The target is Transposase IS200-like domain-containing protein.

Target sequence: MDYITANHSKHYLMAHIIFVCKYRKRLLSYMGDTVKLMIVEVSHNHGWGIIEQEIDQDHIHILIRYPPTDSIVKIVRTLKQITTYRIWRNPKYQLILQRNFWIEHTFWSDGYFASSIGQVSQDTIERYIREQG

Starting minibinder sequence: ELEEYLEVPVLVTRADGSTLERVVVTFADDAPFLEEILDFYMGAFERYMARHGRPVTLEALPNIRLVDYSPFSR

Modelled complex:
């Protein structure tokens, strides 16, 4: 421990991110629950916390906490790249994806929305989660 | 070779009239469709906030920034 312990006052950044399916195809109506699980798993592996996810046919809202050493750009690229890779390898969805995208192994539109909520403490994140209910 | 993005500042107005700034980020190559993209993202966020009991109104601001994220993209 190089510093006075501050686990209960450790600070994170929090953001609201929106991804849209390529061409606004309504693919999350079919594979949304699978995509949500993939996002949680990828995020956990990178030290990010998923606070909330909400799907609306052709886009997903992601509320995420992350350490100040990471960036929204890195998060967005990582989530998009890995989820696209994994969804195309899921045999349940392969025919739907081929029908929509043929040989272009794509899934998400290139852009995104990001609303930085700012710097929050771990205690503030826990309170936010409880109050979002 | 370089990945360029547009950062569009967005004014968020809450129900009590207070305001704050956020950002919409989109790929620079999408510039010809920017208005449509902004309308979609801002609308999606407004609907989300309304569903969660915190209605807001969003307005894109004119001081758009061209940003190069190549060091973090490679």

Every structure and outcome described here comes from computation, and none has been measured in the laboratory.

## Step 1: Position 48

Tyr48Thr is predicted to diminish binding greatly, so the starting sequence remains the working design. Tyr48, in the binder's helix, lies against target His16, Glu54 and His61 and hydrogen-bonds to target Glu52. The threonine variant cannot be placed reliably on the target, which suggests that the large ring helps anchor the helix.

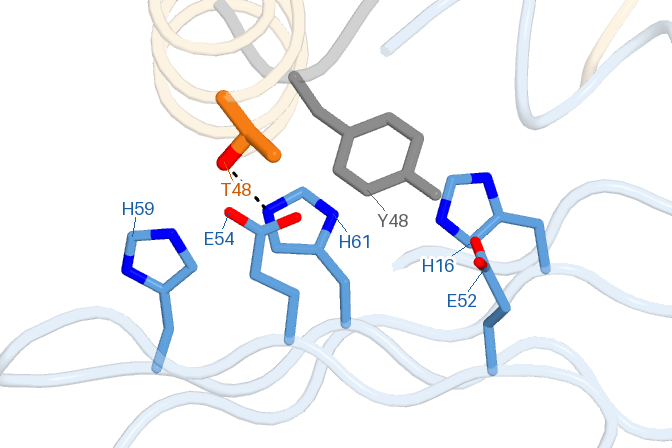
Tyr48Thr, with the old side chain in gray, the new in orange, and target His16, Glu52, Glu54, His59 and His61 in blue. Dashes in these pictures mark polar contacts in a single prediction; only those that persist from model to model count as bonds in the text.

## Step 2: Positions 3 and 70

Glu3Arg + Ser70Pro is predicted to bind far better and becomes the working design. In the binder's first strand, position 3 trades a salt bridge with target Arg77 for one with target Asp110. Loop residue Ser70 has no lasting contact, whereas proline rests against Arg77.

Binder Tyr5 also gains a hydrogen bond to Asp110, the Pro71 backbone gains one to target Gln81, and Phe72 meets target Val76. Proline may stiffen the loop in a useful shape, though the two edits share the credit.

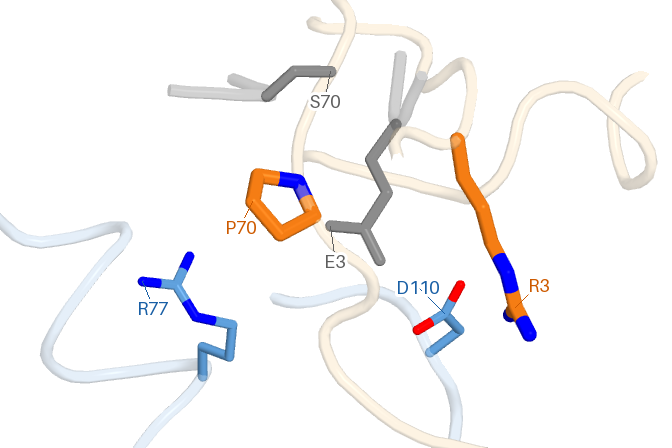
Glu3Arg + Ser70Pro with target Arg77 and Asp110.

## Step 3: Position 70

Pro70Thr gives a poorer predicted binder, and proline stays. Threonine replaces the ring's contact with target Arg77 with a backbone hydrogen bond, but the bonds from binder Pro71 to target Gln81 and from binder Ser73 to target Asp110 disappear. This supports the idea that proline's restricted backbone positions its neighbors.

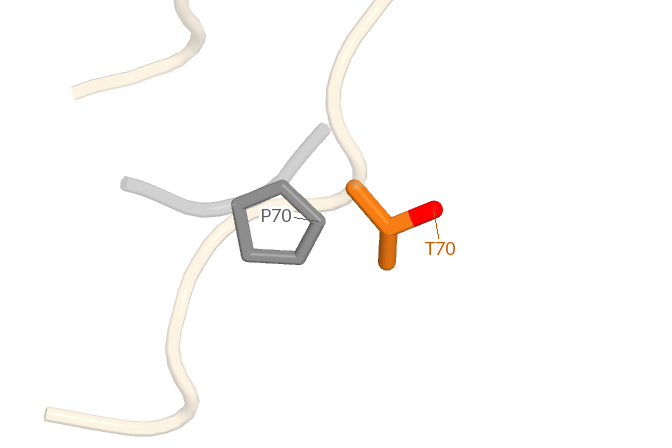
Pro70Thr, with the earlier binder superimposed on the new pose.

## Step 4: Positions 45 and 72

Phe45His + Phe72Asp is computed to be highly unfavorable and is dropped. From the binder's helix, Phe45 touches target His16, Ile18, Phe113 and Ser115, while the more polar histidine retains only Phe113. In the loop, Phe72 nestles among target Val73, Val76, Arg77 and Tyr112, with its backbone bonded to Asp110. Aspartate holds none of these contacts.

The binder shifts, and its Tyr5, Pro71 and Ser73 lose hydrogen bonds. Placing polar groups at two largely hydrophobic sites is the likely cause, but their shares cannot be separated.

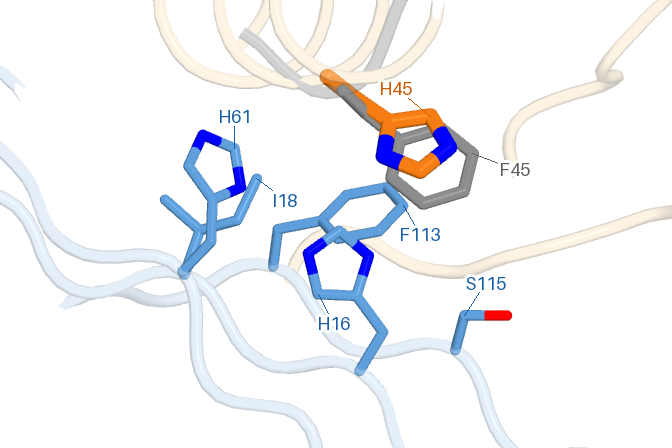
Phe45His with target His16, Ile18, His61, Phe113 and Ser115.

## Step 5: Positions 23 and 40

Val23Ala + Phe40Leu leaves predicted binding about the same and is not carried forward. In the binder's second strand, alanine gives up valine's packing against target Ala114 but preserves the hydrogen bond between their backbones. In the helix, leucine still reaches target Val20 and Arg24, though no longer Asp58 or His59. Binder Ser73 also loses its bond to the backbone of target Trp108. Neither original side chain appears essential.

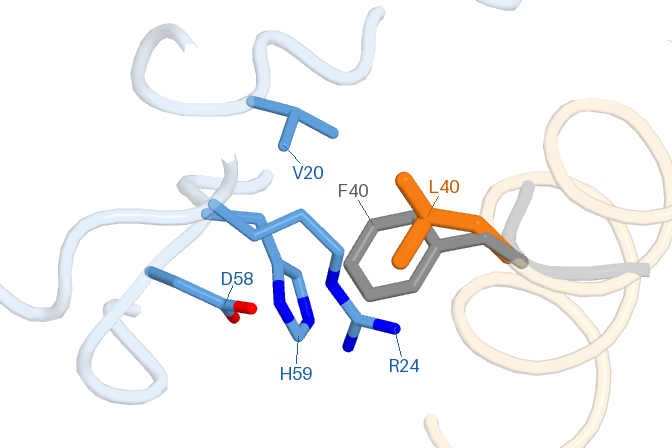
Phe40Leu beside target Val20, Arg24, Asp58 and His59.

## Step 6: Positions 45 and 51

With Phe45Val + Arg51Gln, the design is predicted to bind far worse, and both helix edits are set aside. Of Phe45's target partners, the shorter valine reaches only Phe113. Neutral glutamine merely grazes target Glu54, where arginine forms a salt bridge. A new hydrogen bond from binder His52 to target Glu52 does not compensate. Both replacements of Phe45 accompany large losses, although neither is tested alone.

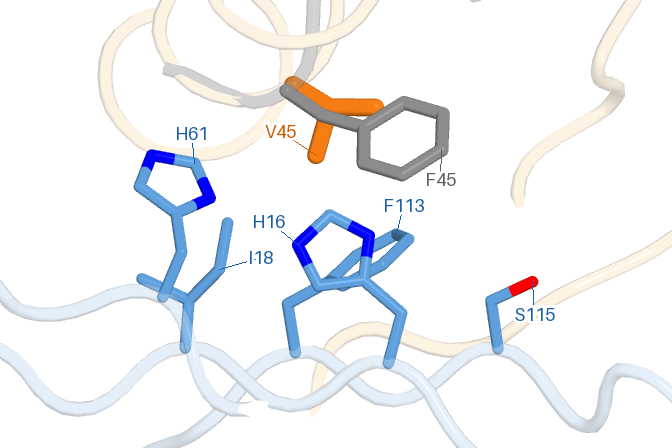
Phe45Val among target His16, Ile18, His61, Phe113 and Ser115.

## Step 7: Position 71

Pro71Gln is predicted to diminish binding, so the working design is unchanged. Proline's backbone hydrogen bond to target Gln81 is lost, and glutamine finds no stable partner. Binder Phe72 also comes away from target Val73 and Val76, and binder Tyr5 loses its bond to target Asp110. A more flexible loop probably seats Phe72 less well.

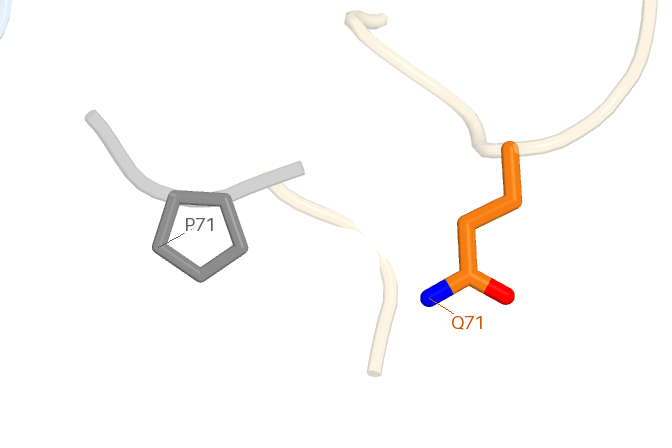
Pro71Gln, with the previous binder overlaid on the new pose.

## Step 8: Position 48

Tyr48Thr, now made in the working design from step 2, again yields a much poorer predicted binder and is discarded. Threonine touches target His61 but loses His16, Glu54 and the hydrogen bond to Glu52, while binder Arg54 picks up a contact with target Tyr128. The earlier gains apparently cannot cover for so short a side chain here.

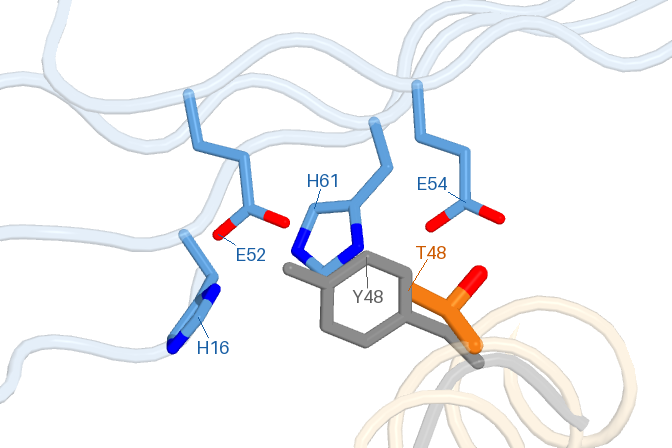
Tyr48Thr with target His16, Glu52, Glu54 and His61.

## Step 9: Positions 24 and 52

Val24Leu + His52Asp is computed to be unfavorable and is not kept. Strand position 24 touches target Phe113 with either side chain. In the helix, His52 hydrogen-bonds to target Glu54, whereas aspartate puts a negative charge near target Glu52.

Binder Arg51 loses its salt bridge, and binder Phe40 and Tyr41 lose some contact, although Ser73 gains contacts with target Ser109 and Asp110. Charge repulsion is a plausible explanation, but a cost from leucine cannot be excluded.

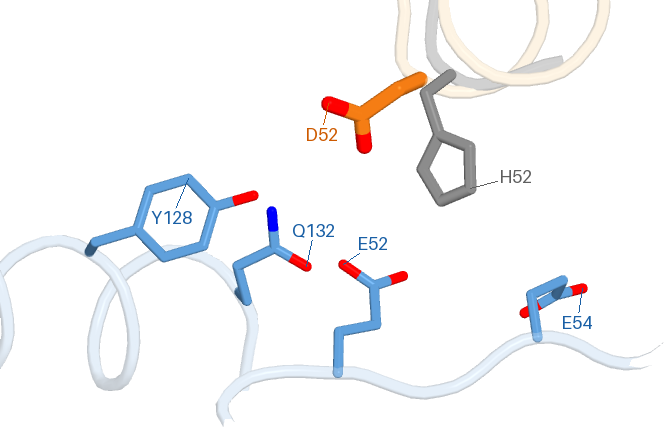
His52Asp near target Glu52, Glu54, Tyr128 and Gln132.

## Step 10: Positions 52 and 72

His52Phe + Phe72Ala is predicted to bind much worse, and neither edit is retained. Phenylalanine cannot make histidine's hydrogen bond to target Glu54 and instead leans on target Gln132. Ala72 has no persistent contact, leaving the patch around target Val73 and Val76. Binder Tyr5 and Pro71 lose hydrogen bonds, and Phe45 parts from target Ile18, so the damage seems to involve both helix and loop.

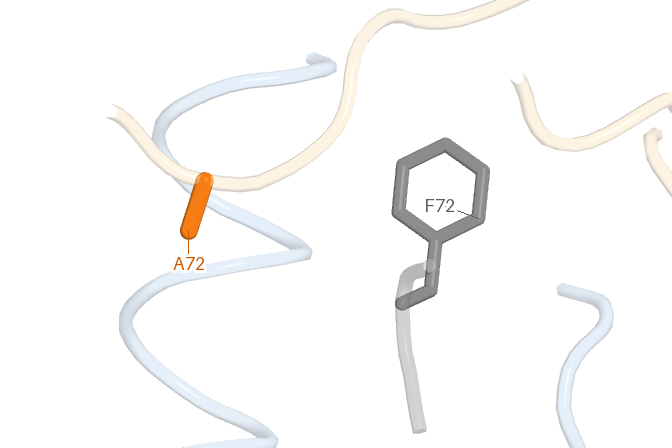
Phe72Ala, with the old binder aligned to the new pose.

## Step 11: Position 27

Phe27Pro is predicted to boost binding and joins the working design. This residue in the binder's second strand sits against target Asp110 both before and after. Binder Ser73 exchanges a hydrogen bond to Asp110 for one to the backbone of target Ser109. These small contact changes do not explain the gain.

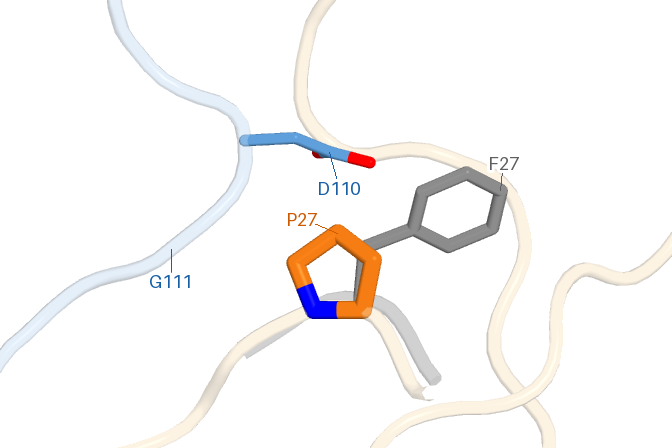
Phe27Pro next to target Asp110 and Gly111.

## Step 12: Positions 48 and 54

Tyr48Val + Arg54Ile makes a poorer predicted binder and is dropped. Valine keeps contact with target His16 and His61 but falls short of Glu54. In a binder loop, Arg54 lies along target Arg130 and hydrogen-bonds to the backbones of Ile129 and Arg130; nonpolar isoleucine maintains none of this. Either loss could account for the result.

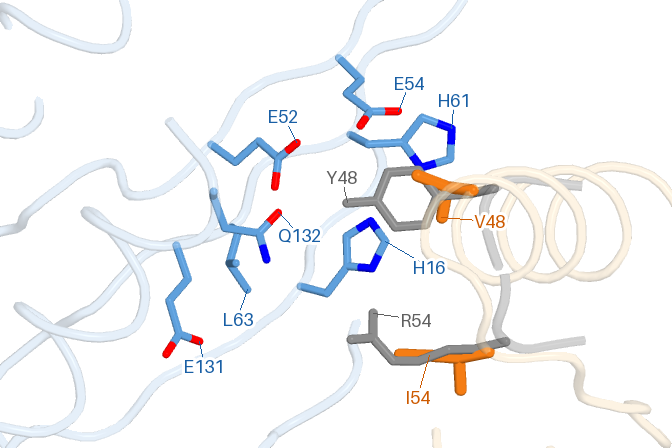
Tyr48Val + Arg54Ile with target His16, Glu52, Glu54, His61, Leu63, Glu131 and Gln132.

## Step 13: Positions 23 and 48

Val23Ala + Tyr48Phe is computed to be roughly neutral, and the working design stands. Ala23 again preserves the backbone bond to target Ala114. Phenylalanine keeps tyrosine's contacts with target His16, Glu54 and His61 and adds Leu63. Compared with the threonine and valine variants, this suggests that the aromatic ring matters more than its hydroxyl.

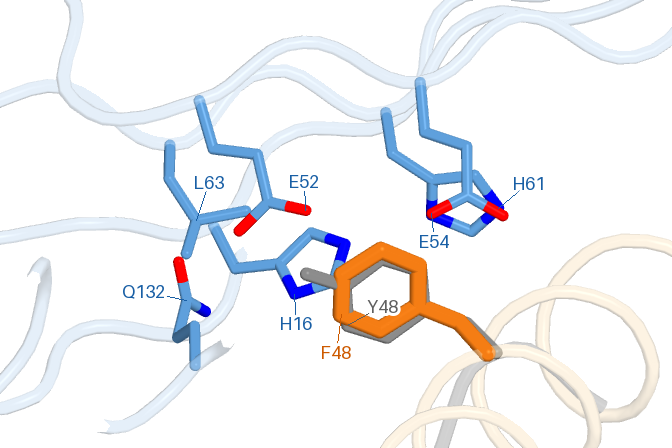
Tyr48Phe among target His16, Glu52, Glu54, His61 and Leu63.

## Step 14: Position 72

On its own, Phe72Ala is predicted to diminish binding, so phenylalanine stays. The backbone bond to target Asp110 survives, but a methyl group cannot replace the ring against target Val73, Val76, Arg77 and Tyr112. Elsewhere, binder Glu36 gains a salt bridge with target Arg24, and binder Arg74 loses a backbone bond to target Lys22. The cost most likely comes from vacating the hydrophobic patch.

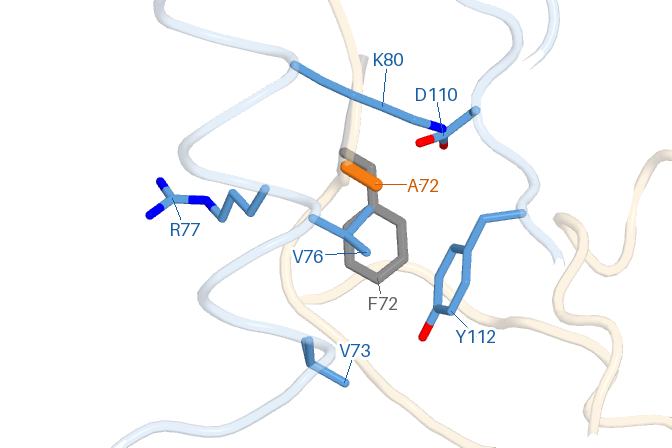
Phe72Ala with target Val73, Val76, Arg77, Lys80, Asp110 and Tyr112.

## Step 15: Position 40

Predicted binding is essentially unchanged by Phe40Gln, which is not adopted. Like leucine, glutamine stays against target Val20 and Arg24 while letting go of Asp58 and His59. The latter contacts seem to contribute little, and this helix position accepts even a polar side chain.

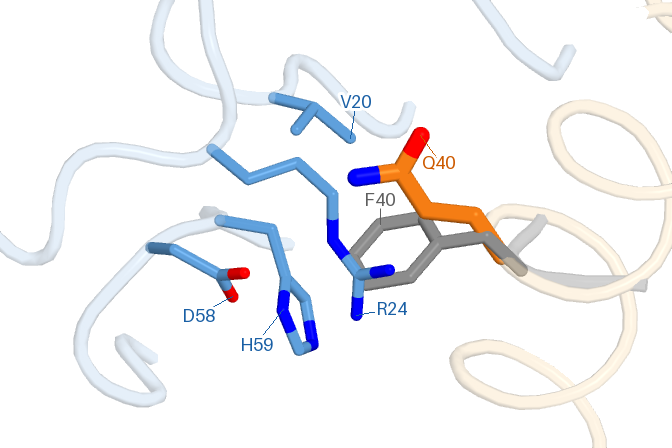
Phe40Gln beside target Val20, Arg24, Asp58 and His59.

## Step 16: Position 41

The Tyr41Trp variant is predicted to bind worse and is set aside. From the binder's helix, tyrosine fits against target Ile18, Val20, Tyr112 and Phe113 and hydrogen-bonds to the backbones of Gly111 and Tyr112. Tryptophan extends the packing to target Phe19 and Gly111 but forfeits those bonds, and binder Phe40 loses touch with target Asp58. Extra surface appears to be a poor trade for a well-placed hydroxyl.

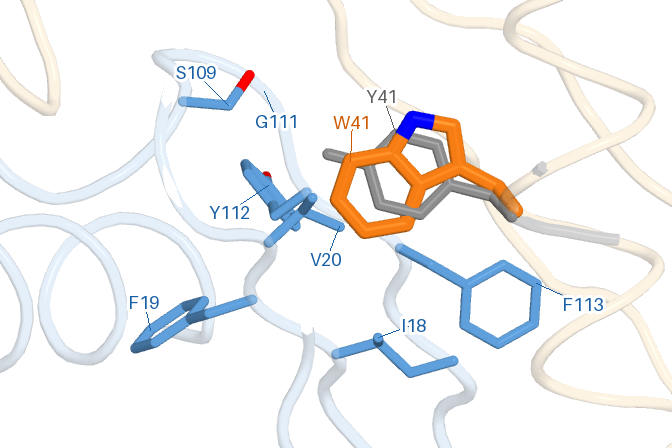
Tyr41Trp with target Ile18, Phe19, Val20, Gly111, Tyr112 and Phe113.

## Step 17: Positions 22 and 27

Arg22Ile + Pro27Asp, both in the binder's second strand, is computed to be unfavorable and is not kept. Isoleucine still touches target Phe113 and Ser115 but lacks arginine's hydrogen bonds to Ser115 and to the backbones of Ser116 and Gly133. Where proline rests against target Asp110, aspartate brings a like charge that probably repels it. Binder Ser73 and Arg74 also lose hydrogen bonds, and the pairing leaves each edit's share uncertain.

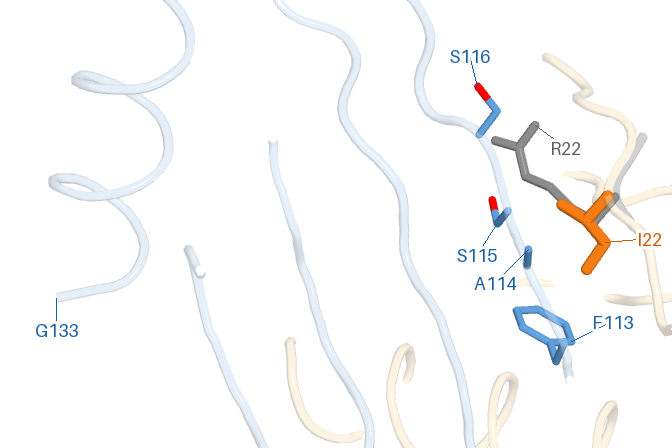
Arg22Ile near target Phe113, Ala114, Ser115, Ser116 and Gly133.

## Step 18: Position 22

Arg22Ala produces a better predicted binder, which becomes the working design. Alanine also gives up arginine's hydrogen bonds while staying against target Phe113 and Ser115. This time, binder Glu21 pairs its backbone with that of target Ser116, and binder Leu58 reaches Phe113. A small side chain may let the strands pair more fully. Losing arginine's bonds is therefore unlikely to explain step 17 by itself.

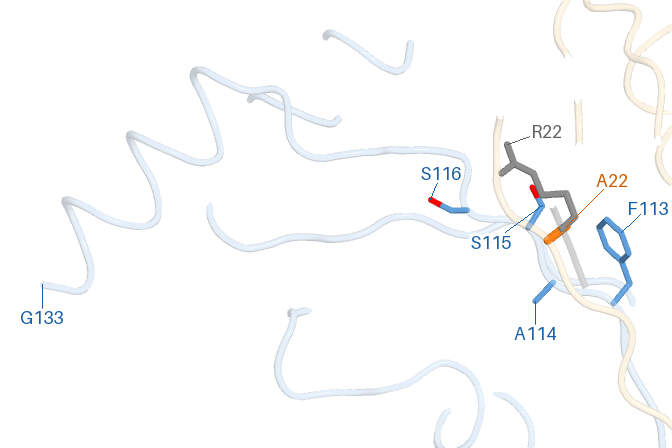
Arg22Ala with target Phe113, Ala114, Ser115, Ser116 and Gly133.

## Step 19: Position 52

His52Arg is predicted to bind about equally well, and histidine is retained. Arginine replaces the hydrogen bond to target Glu54 with salt bridges to target Glu52 and Glu54. The charges match, but the cost of ordering and desolvating a long side chain may cancel the benefit.

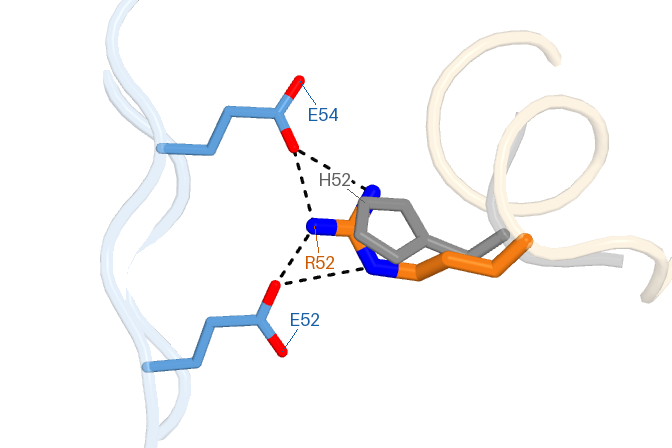
His52Arg beside target Glu52 and Glu54.

## What the predictions favor

The best design overall carries Glu3Arg + Arg22Ala + Phe27Pro + Ser70Pro and is predicted to bind far better than the start, with a confidently modelled interface.

Final sequence: ELREYLEVPVLVTRADGSTLEAVVVTPADDAPFLEEILDFYMGAFERYMARHGRPVTLEALPNIRLVDYPPFSR

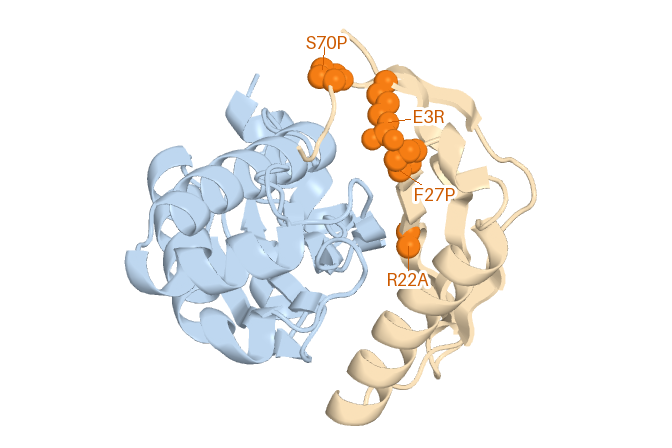
The whole final complex, with the target in pale blue, the binder in pale orange and side chains that differ from the start as orange spheres.

The predictions favor a binder strand whose backbone at positions 21, 23 and 25 pairs with target Ser116, Ala114 and Tyr112. Along it, alanine is preferred to arginine at 22 and proline to phenylalanine at 27, while 23 accepts valine or alanine.

On the binder's helix, they favor aromatic side chains against the target's sheet: tyrosine at 41 for its hydrogen bonds, tyrosine or phenylalanine at 48, and probably phenylalanine at 45. Position 40 is tolerant. The target's acidic Glu52 and Glu54 appear to suit arginine at binder position 51 and histidine or arginine at 52.

In the binder's terminal loop, they favor prolines at 70 and 71, followed by Phe72 against the target's Val73, Val76, Arg77 and Tyr112. Binder Arg3 complements target Asp110, although its benefit is seen only together with Pro70.

The predictions argue against short side chains at binder positions 48 and 72, tryptophan at 41, and replacing either of those loop prolines. On the evidence of paired edits, they also discourage small or polar residues at 45 and acidic residues facing target Glu52 or Asp110.